Q: The target is hydroxyacylglutathione hydrolase from Rhizopus: MIVKPVPCLQDNYAYLLLDQASKKAAVVDPVEPDNVFKALESYPDYTLSMILTTHHHYDHAGGNAKLLSKLSVPCYGGSNQVKAVTNVIKANETIRLGNIQIRALATAGHTMDHICYFAQENDDHAVFTGDW

The starting minibinder is: MNLNFPLDSELIRRNVRELLKKKGLPPDTPARALADLDNKLLIVFARDEKGEWIPTLIELDDDLEFKSIRSPVEPIPVEKPGGKVRFFARFRRQ

Predicted complex (target, then binder):
């Protein structure tokens, strides 16, 4: 799997998670969708297929509606407070991005809807925590 | 540490303590953990001697006892103003 950090705002990041087998991509916290689309120009064979949102604060969820105005994809988040969420995901639930398994891990101490996303492909692991 | 899993907090404390010992860090080092017990993994973020949050992947055996660790293979985000910047960590077996 490929992970591409996408700088957003002054001090934040979106992340592209790319499945090389299916050529599908997920984006984590796409607060500035134009930056995400620019980064995707380096991966023209890939199709953005889902949004993963770690929590409802603007610096993580604030770009969801703009991105969804251009693409019809599932938008995952921990609660209905996540802007433009279409799929609420619970702790320990899994979703698949081609060969990549993505497990939602709940966290304490930030918001009730905060989700960390733990991606696995064989022995390759990535965790996306937001500002936990 | 409050997790949404049916975890015994003793399991987490024991494994975090073992990790801190292996890293030469004090036993009262600030730490947070995530658990993926279906895969027998803990992801622990511990504050190092420079004040940076460093992630480590703990691998558990079939009895959920400490087995091994993996350090991250990609750069860890530095703290930003406000002290709450943790974006991602990546782990690979060599």
């Amino acid at each position: 799997m490929i992970v591409k950090p996408v700088p957003c705002l002054q001090d934040n990041y979106a992340y592209l998670l790319l499945d090389q087998a299916s050529k599908k991509a997920a984006v984590v916290d796409p607060v500035e969708p134009d930056n995400v689309f620019k980064a995707l120009e380096s991966y023209p064979d890939y199709t953005l297929s889902m949004i993963l949102t770690t929590h409802h604060h603007y610096d993580h969820a604030g770009g969801n509606a703009k991105l969804l105005s251009k693409l019809s994809v599932p938008c995952y988040g921990g609660s209905n407070q996540v802007k433009a969420v279409t799929n609420v995901i619970k702790a320990n639930e899994t979703i698949r991005l081609g060969n990549i398994q993505i497990r939602a891990l709940a966290t304490a101490g930030h918001t009730m809807d905060h989700i960390c996303y733990f991606a696995q492909e064989n022995d390759d692991h990535a965790v996306f925590t937001g500002d936990w | 540490m409050n997790l949404n899993f049916p975890l015994d907090s003793e399991l987490i404390r024991r494994n975090v303590r073992e990790l801190l010992k292996k890293k030469g860090l004090p036993p009262d080092t600030p730490a947070r953990a995530l658990a993926d017990l279906d895969n027998k993994l803990l992801i622990v973020f511990a504050r190092d001697e420079k004040g940076e949050w460093i992630p480590t992947l703990i691998e558990l055996d079939d009895d959920l006892e400490f087995k091994s660790i993996r350090s991250p293979v990609e750069p860890i985000p530095v703290e930003k103003p406000g002290g709450k910047v943790r974006f991602f960590a990546r782990f690979r077996r060599q």

A: Every structure and binding outcome here is a computer prediction, not a measurement.

Q: The first step makes P72A, K84M and R90F in the binder. P72 has no steady contact, K84 rests on target D131, and R90 hydrogen-bonds to target M1's backbone and salt-bridges D124. Can these replacements be regarded as beneficial?

A: Yes, they are predicted to be beneficial, and this variant becomes the reference. M84 reaches target W132 as well as D131, F90 lies against M1, D124, H125 and A126, and A72 makes no steady contact. Added nonpolar packing may help, but no single replacement can take the credit.

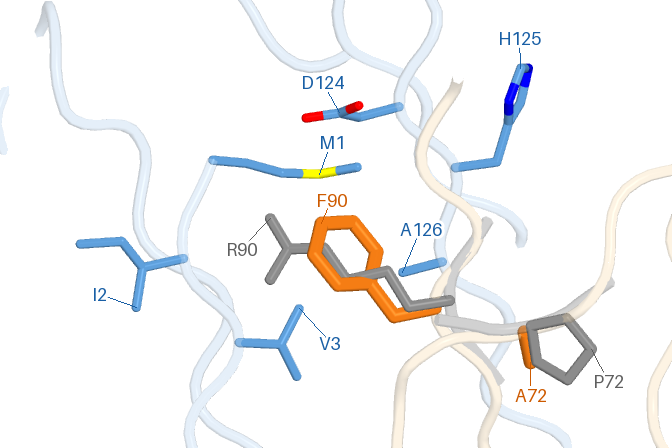
R90F and P72A, with target M1, D124, H125 and A126; old side chains are gray, new ones orange and target residues blue. These views use one predicted model apiece and draw its polar contacts as dashes; the text goes by what most predictions agree on, which may be fewer bonds.

Q: Next come K80L, V85K and R93H. K80 rests on target D131, V85 pairs backbones with W132, and R93 salt-bridges D123. Does this variant at least match the reference?

A: No, its predicted binding falls short. L80 shifts to target D11 and Y13, K85 only grazes G130 and D131, and H93 keeps touching D123 and bonds to D124 through the backbone. Losing the W132 pairing and the D123 salt bridge could explain the drop.

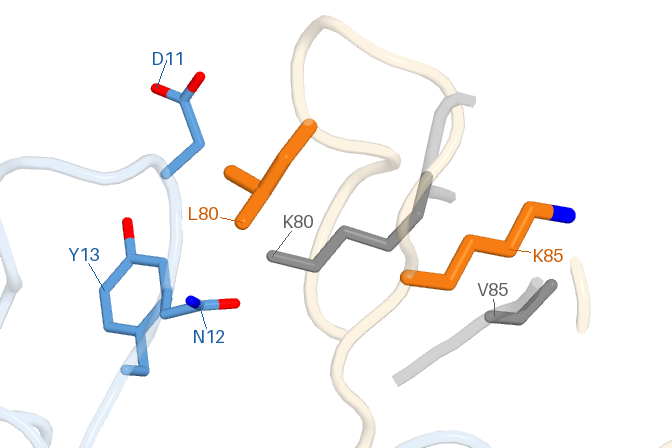
K80L and V85K near target D11, N12 and Y13, with the old binder overlaid on the new pose.

Q: N4 has no steady contact, and K80 rests on target D131. Does N4H with K80V favor binding or disfavor it?

A: The pair is predicted to disfavor it. H4 only brushes target A108, and V80 hardly reaches D131. A short, uncharged valine may suit that acidic neighbor less than lysine does.

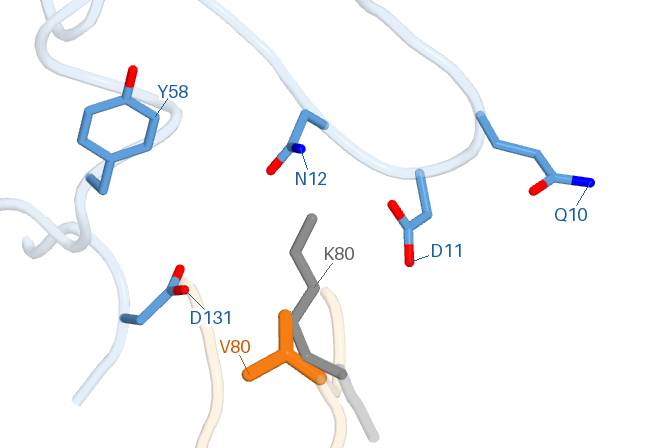
K80V near target D11, N12 and D131.

Q: A33 grazes target W132, and F90 lies against M1 and D124 through A126. Good or bad for binding: A33V with F90R?

A: Good, by prediction, and this becomes the reference. V33 still only grazes target W132, while R90 recovers its bond to M1's backbone and its D124 salt bridge. Those polar contacts are a plausible cause, though valine also suits a strand better than alanine.

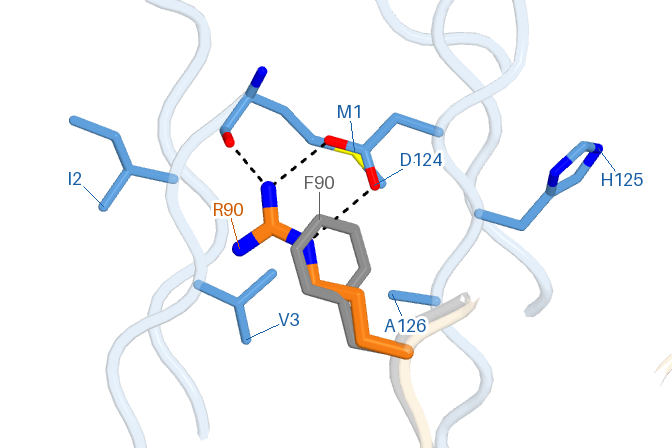
F90R among target M1, D124, H125 and A126.

Q: R32 packs against target W132 and hydrogen-bonds to its backbone. Give a verdict on R32V: tighter, looser or the same?

A: Much looser, as modelled. V32 still touches the tryptophan, but its side chain cannot hydrogen-bond, and binder V78 loses target D11. Arginine's reach and polar tip probably anchor this end of the interface.

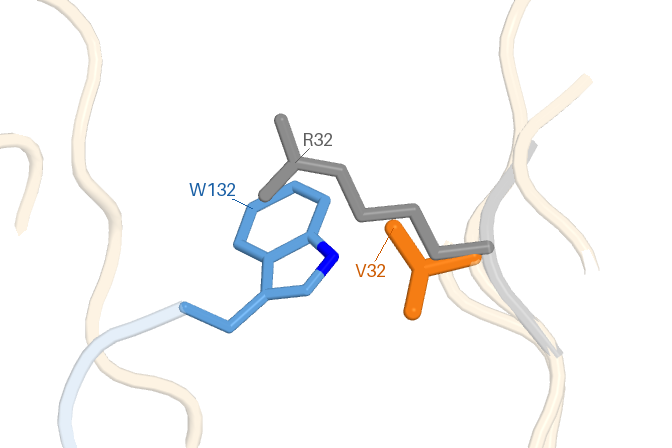
R32V beside target W132.

Q: D38 salt-bridges target R103, N39 skims Q101, R103 and Q120, and K80 now bonds to N12 and salt-bridges D131. Are D38Q, N39Q and K80E beneficial together?

A: No, they are predicted to be strongly detrimental. Q38 hydrogen-bonds to target R103 and Q39 to Q120 and H125, but E80 has no steady contact. The new bonds apparently cannot repay two lost salt bridges, and D131 may repel the glutamate.

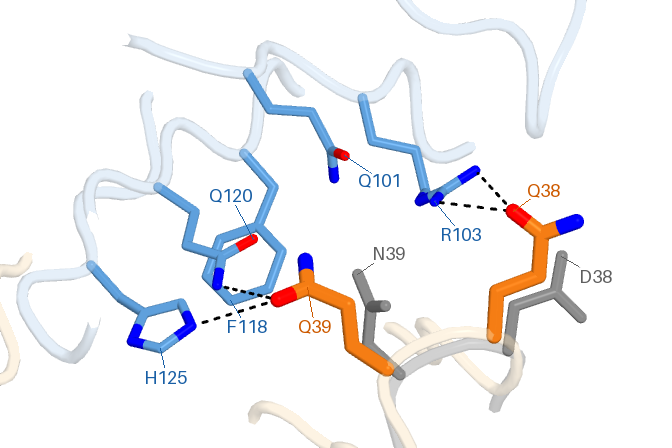
N39Q and D38Q near target R103, Q120 and H125.

Q: R86 bonds to target N12 and the D11 backbone, rests on G130 and salt-bridges D131. Does R86D bind at least as well as the reference?

A: Yes, it is predicted to surpass it, and becomes the new reference. D86 rests on target G130 and hydrogen-bonds to its backbone. The contacts do not explain the gain, since a salt bridge gives way to a like charge near D131.

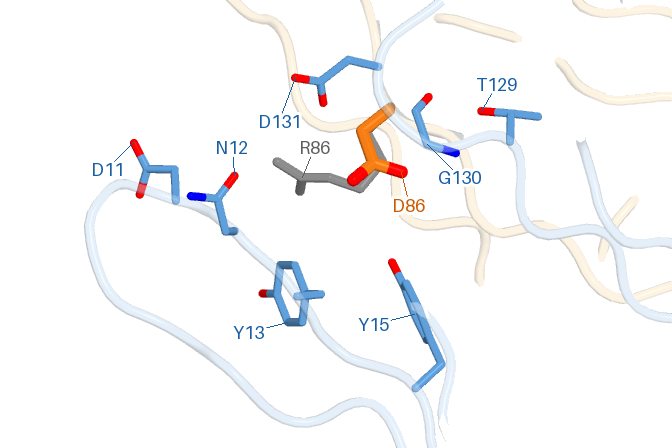
R86D near target D11, N12, G130 and D131.

Q: D36 salt-bridges target R103 and rests on F118, I76 covers P5 and Y13, and R92 skims D123 and D124. Do D36W, I76L and R92L favor binding or disfavor it?

A: They strongly disfavor it in the prediction. W36 finds no steady contact, L76 keeps only target P5, and L92 grazes D124. Binder L41 and I43 also lose F118 and V127, respectively. The missing salt bridge and thinner packing are likely contributors.

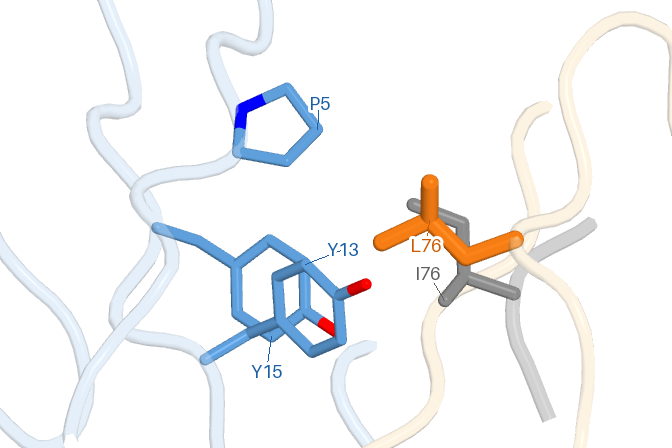
I76L near target P5, Y13 and Y15.

Q: L57 rests on target H125, I76 on P5 and Y13, and F87 on T129 and W132, while also pairing backbones with T129. Good or bad: L57R, I76F and F87L?

A: Very bad, as computed. The variant has no reliable predicted placement on the target, so its contacts cannot be read. Three hydrophobic contact residues change at once, and any could be responsible.

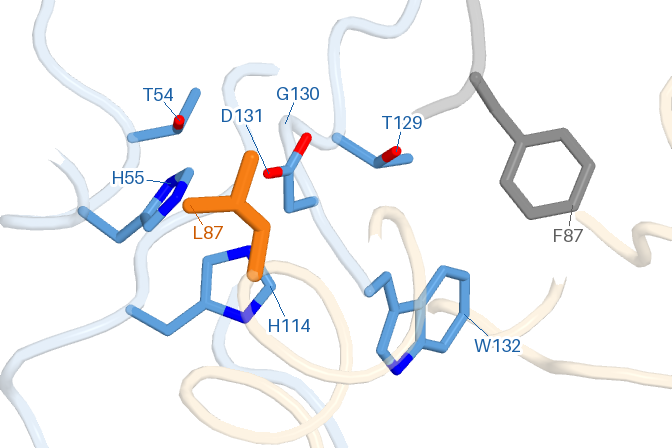
F87L near target T129 and W132, with the variant overlaid on the earlier design's pose.

Q: R32 bonds to target W132's backbone, A35 grazes L105, and V85 pairs backbones with W132. Tighter, looser or the same with R32F, A35K and V85I?

A: Predicted binding is much looser. K35 still grazes target L105 and I85 keeps the pairing, while F32 packs against W132 without a hydrogen bond. R32V lacks that bond too, which makes its loss the leading suspect.

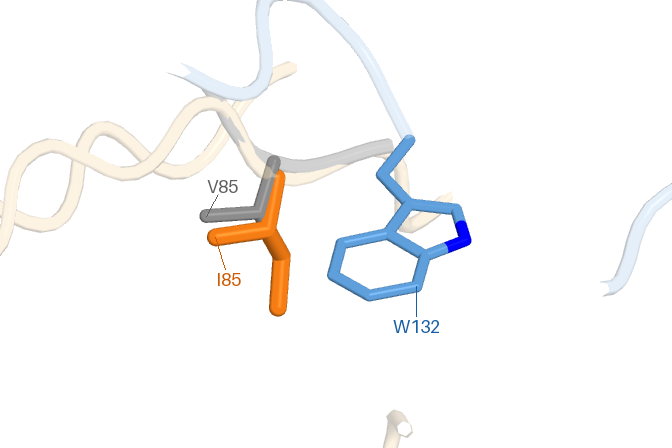
V85I beside target W132.

Q: D38 salt-bridges target R103, while R90 bonds to M1, rests on V3 and salt-bridges D124. Can D38E with R90F be regarded as beneficial?

A: No, the pair is predicted to be detrimental. E38 keeps its salt bridge, whereas F90 trades its polar bonds for packing against target M1 and D124 through A126. That trade looks the likelier cost.

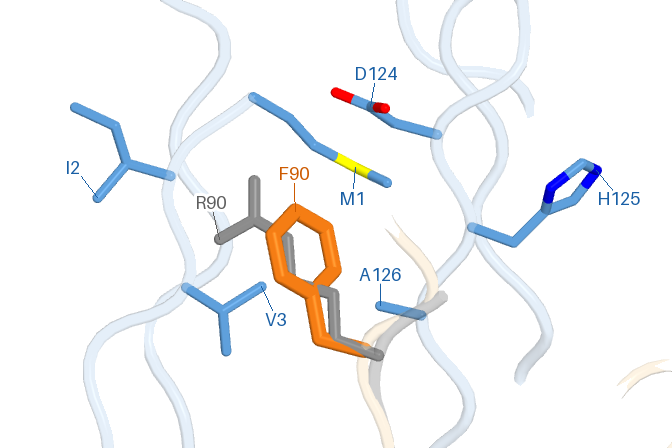
R90F among target M1, V3, D124 and H125.

Q: Now take D38E alone, again at the salt bridge to target R103. Does it at least match the reference?

A: Yes, it roughly matches it in predicted binding, and the reference is unchanged. E38 keeps the bridge and adds packing against target R103. Either acid seems to serve, which points to R90F as the cost in the previous step.

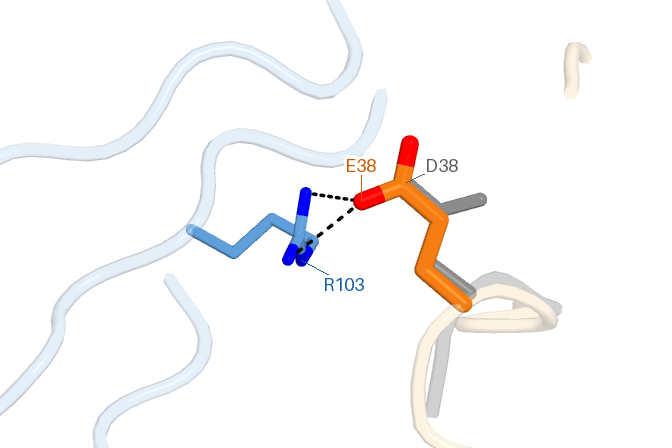
D38E beside target R103.

Q: N39 skims target Q101, R103 and Q120, and R90 engages M1, V3 and D124. Does N39S with R90F favor binding or disfavor it?

A: It disfavors predicted binding. S39 hydrogen-bonds to target Q120, but F90 again gives up the polar bonds, and binder L34 and I43 lose some packing. This fits a preference for arginine at 90, suggesting the first step gains despite R90F.

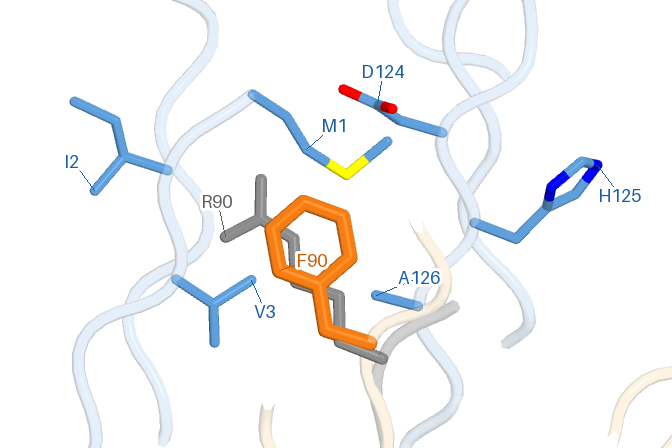
R90F near target M1, D124, H125 and A126.

Q: K22, in the binder's helix, has no steady target contact. Good or bad for binding: K22A?

A: Bad, according to the prediction. A22 has no steady contact either, so the interface offers no explanation. An effect on the binder's own fold or charge is possible.

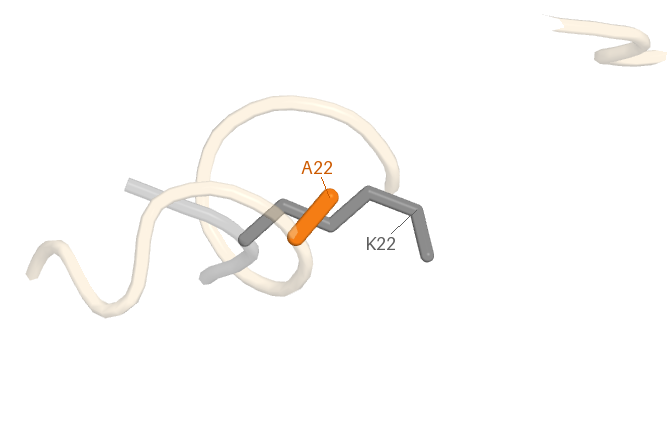
K22A, with no target residue close enough to draw.

Q: F87 pairs backbones with target T129 and packs against T129 and W132. What is the verdict on F87L alone?

A: Much looser predicted binding. L87 keeps the same partners, yet binder L34, I43 and I76 lose target T107, V127 and P5, respectively. The larger, flat ring may seat the whole sheet better. This replacement could also account for much of the drop with L57R and I76F.

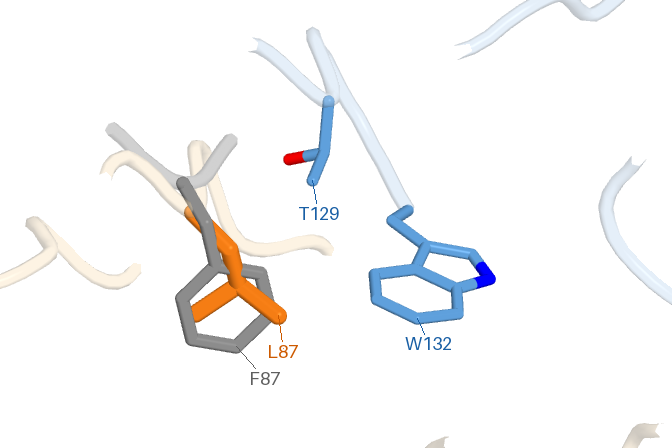
F87L beside target T129 and W132.

Q: F91 pairs backbones with target H125 and packs against it. Is F91M beneficial?

A: No, it is predicted to be strongly detrimental. M91 still touches target H125, but its backbone pairs with D123 instead. Binder D86 gains bonds to Y15 and T129, while F45 loses T129 and R70 loses D123. The ring probably helps hold the strand in place.

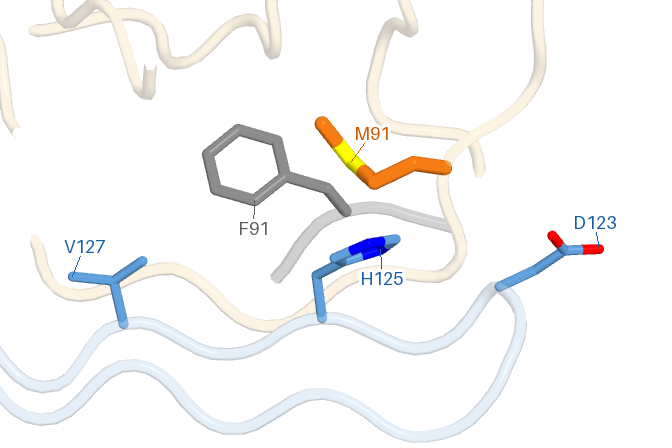
F91M near target D123, H125 and V127.

Q: Which design is best overall?

A: The reference reached with R86D, predicted to bind far better than the start. It carries A33V, P72A, K84M and R86D, with R90 restored: MNLNFPLDSELIRRNVRELLKKKGLPPDTPARVLADLDNKLLIVFARDEKGEWIPTLIELDDDLEFKSIRSAVEPIPVEKPGGMVDFFARFRRQ

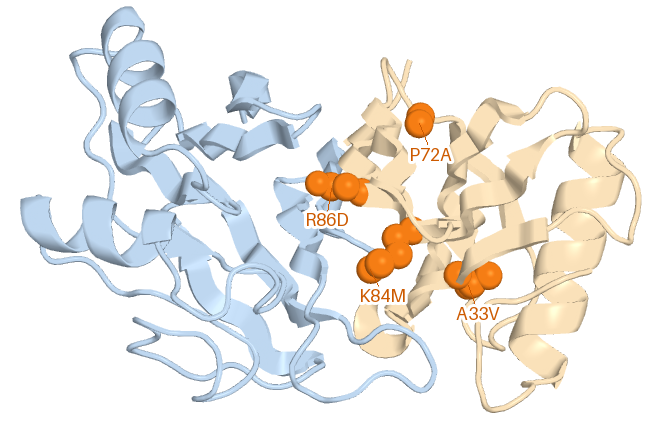
The final complex, target pale blue and binder pale orange, with side chains that differ from the start as orange spheres.

Q: What does this target want from a binder?

A: The predictions favor a strand whose V85, F87, A89 and F91 pair backbones with target W132, T129, V127 and H125, with phenylalanine kept at 87 and 91. Hydrophobic binder residues L34, L41, I43 and F45 cover target L105, F118, V127 and W132, while I76 and F88 cover the patch around V3, P5, Y13 and Y15, though none is changed alone.

Around that packing, the predictions favor arginine at binder 32 for target W132's backbone, arginine at 90 for M1 and D124, and either acid at 38 for R103. Aspartate at 86 and lysine at 22 are preferred for unclear reasons. Support for binder D36, K80 and M84 comes only from combined replacements.

They argue against trading polar anchors for plain hydrophobic contact, or swapping the rings at 87 and 91 for flexible chains, even when the same target residues stay within reach.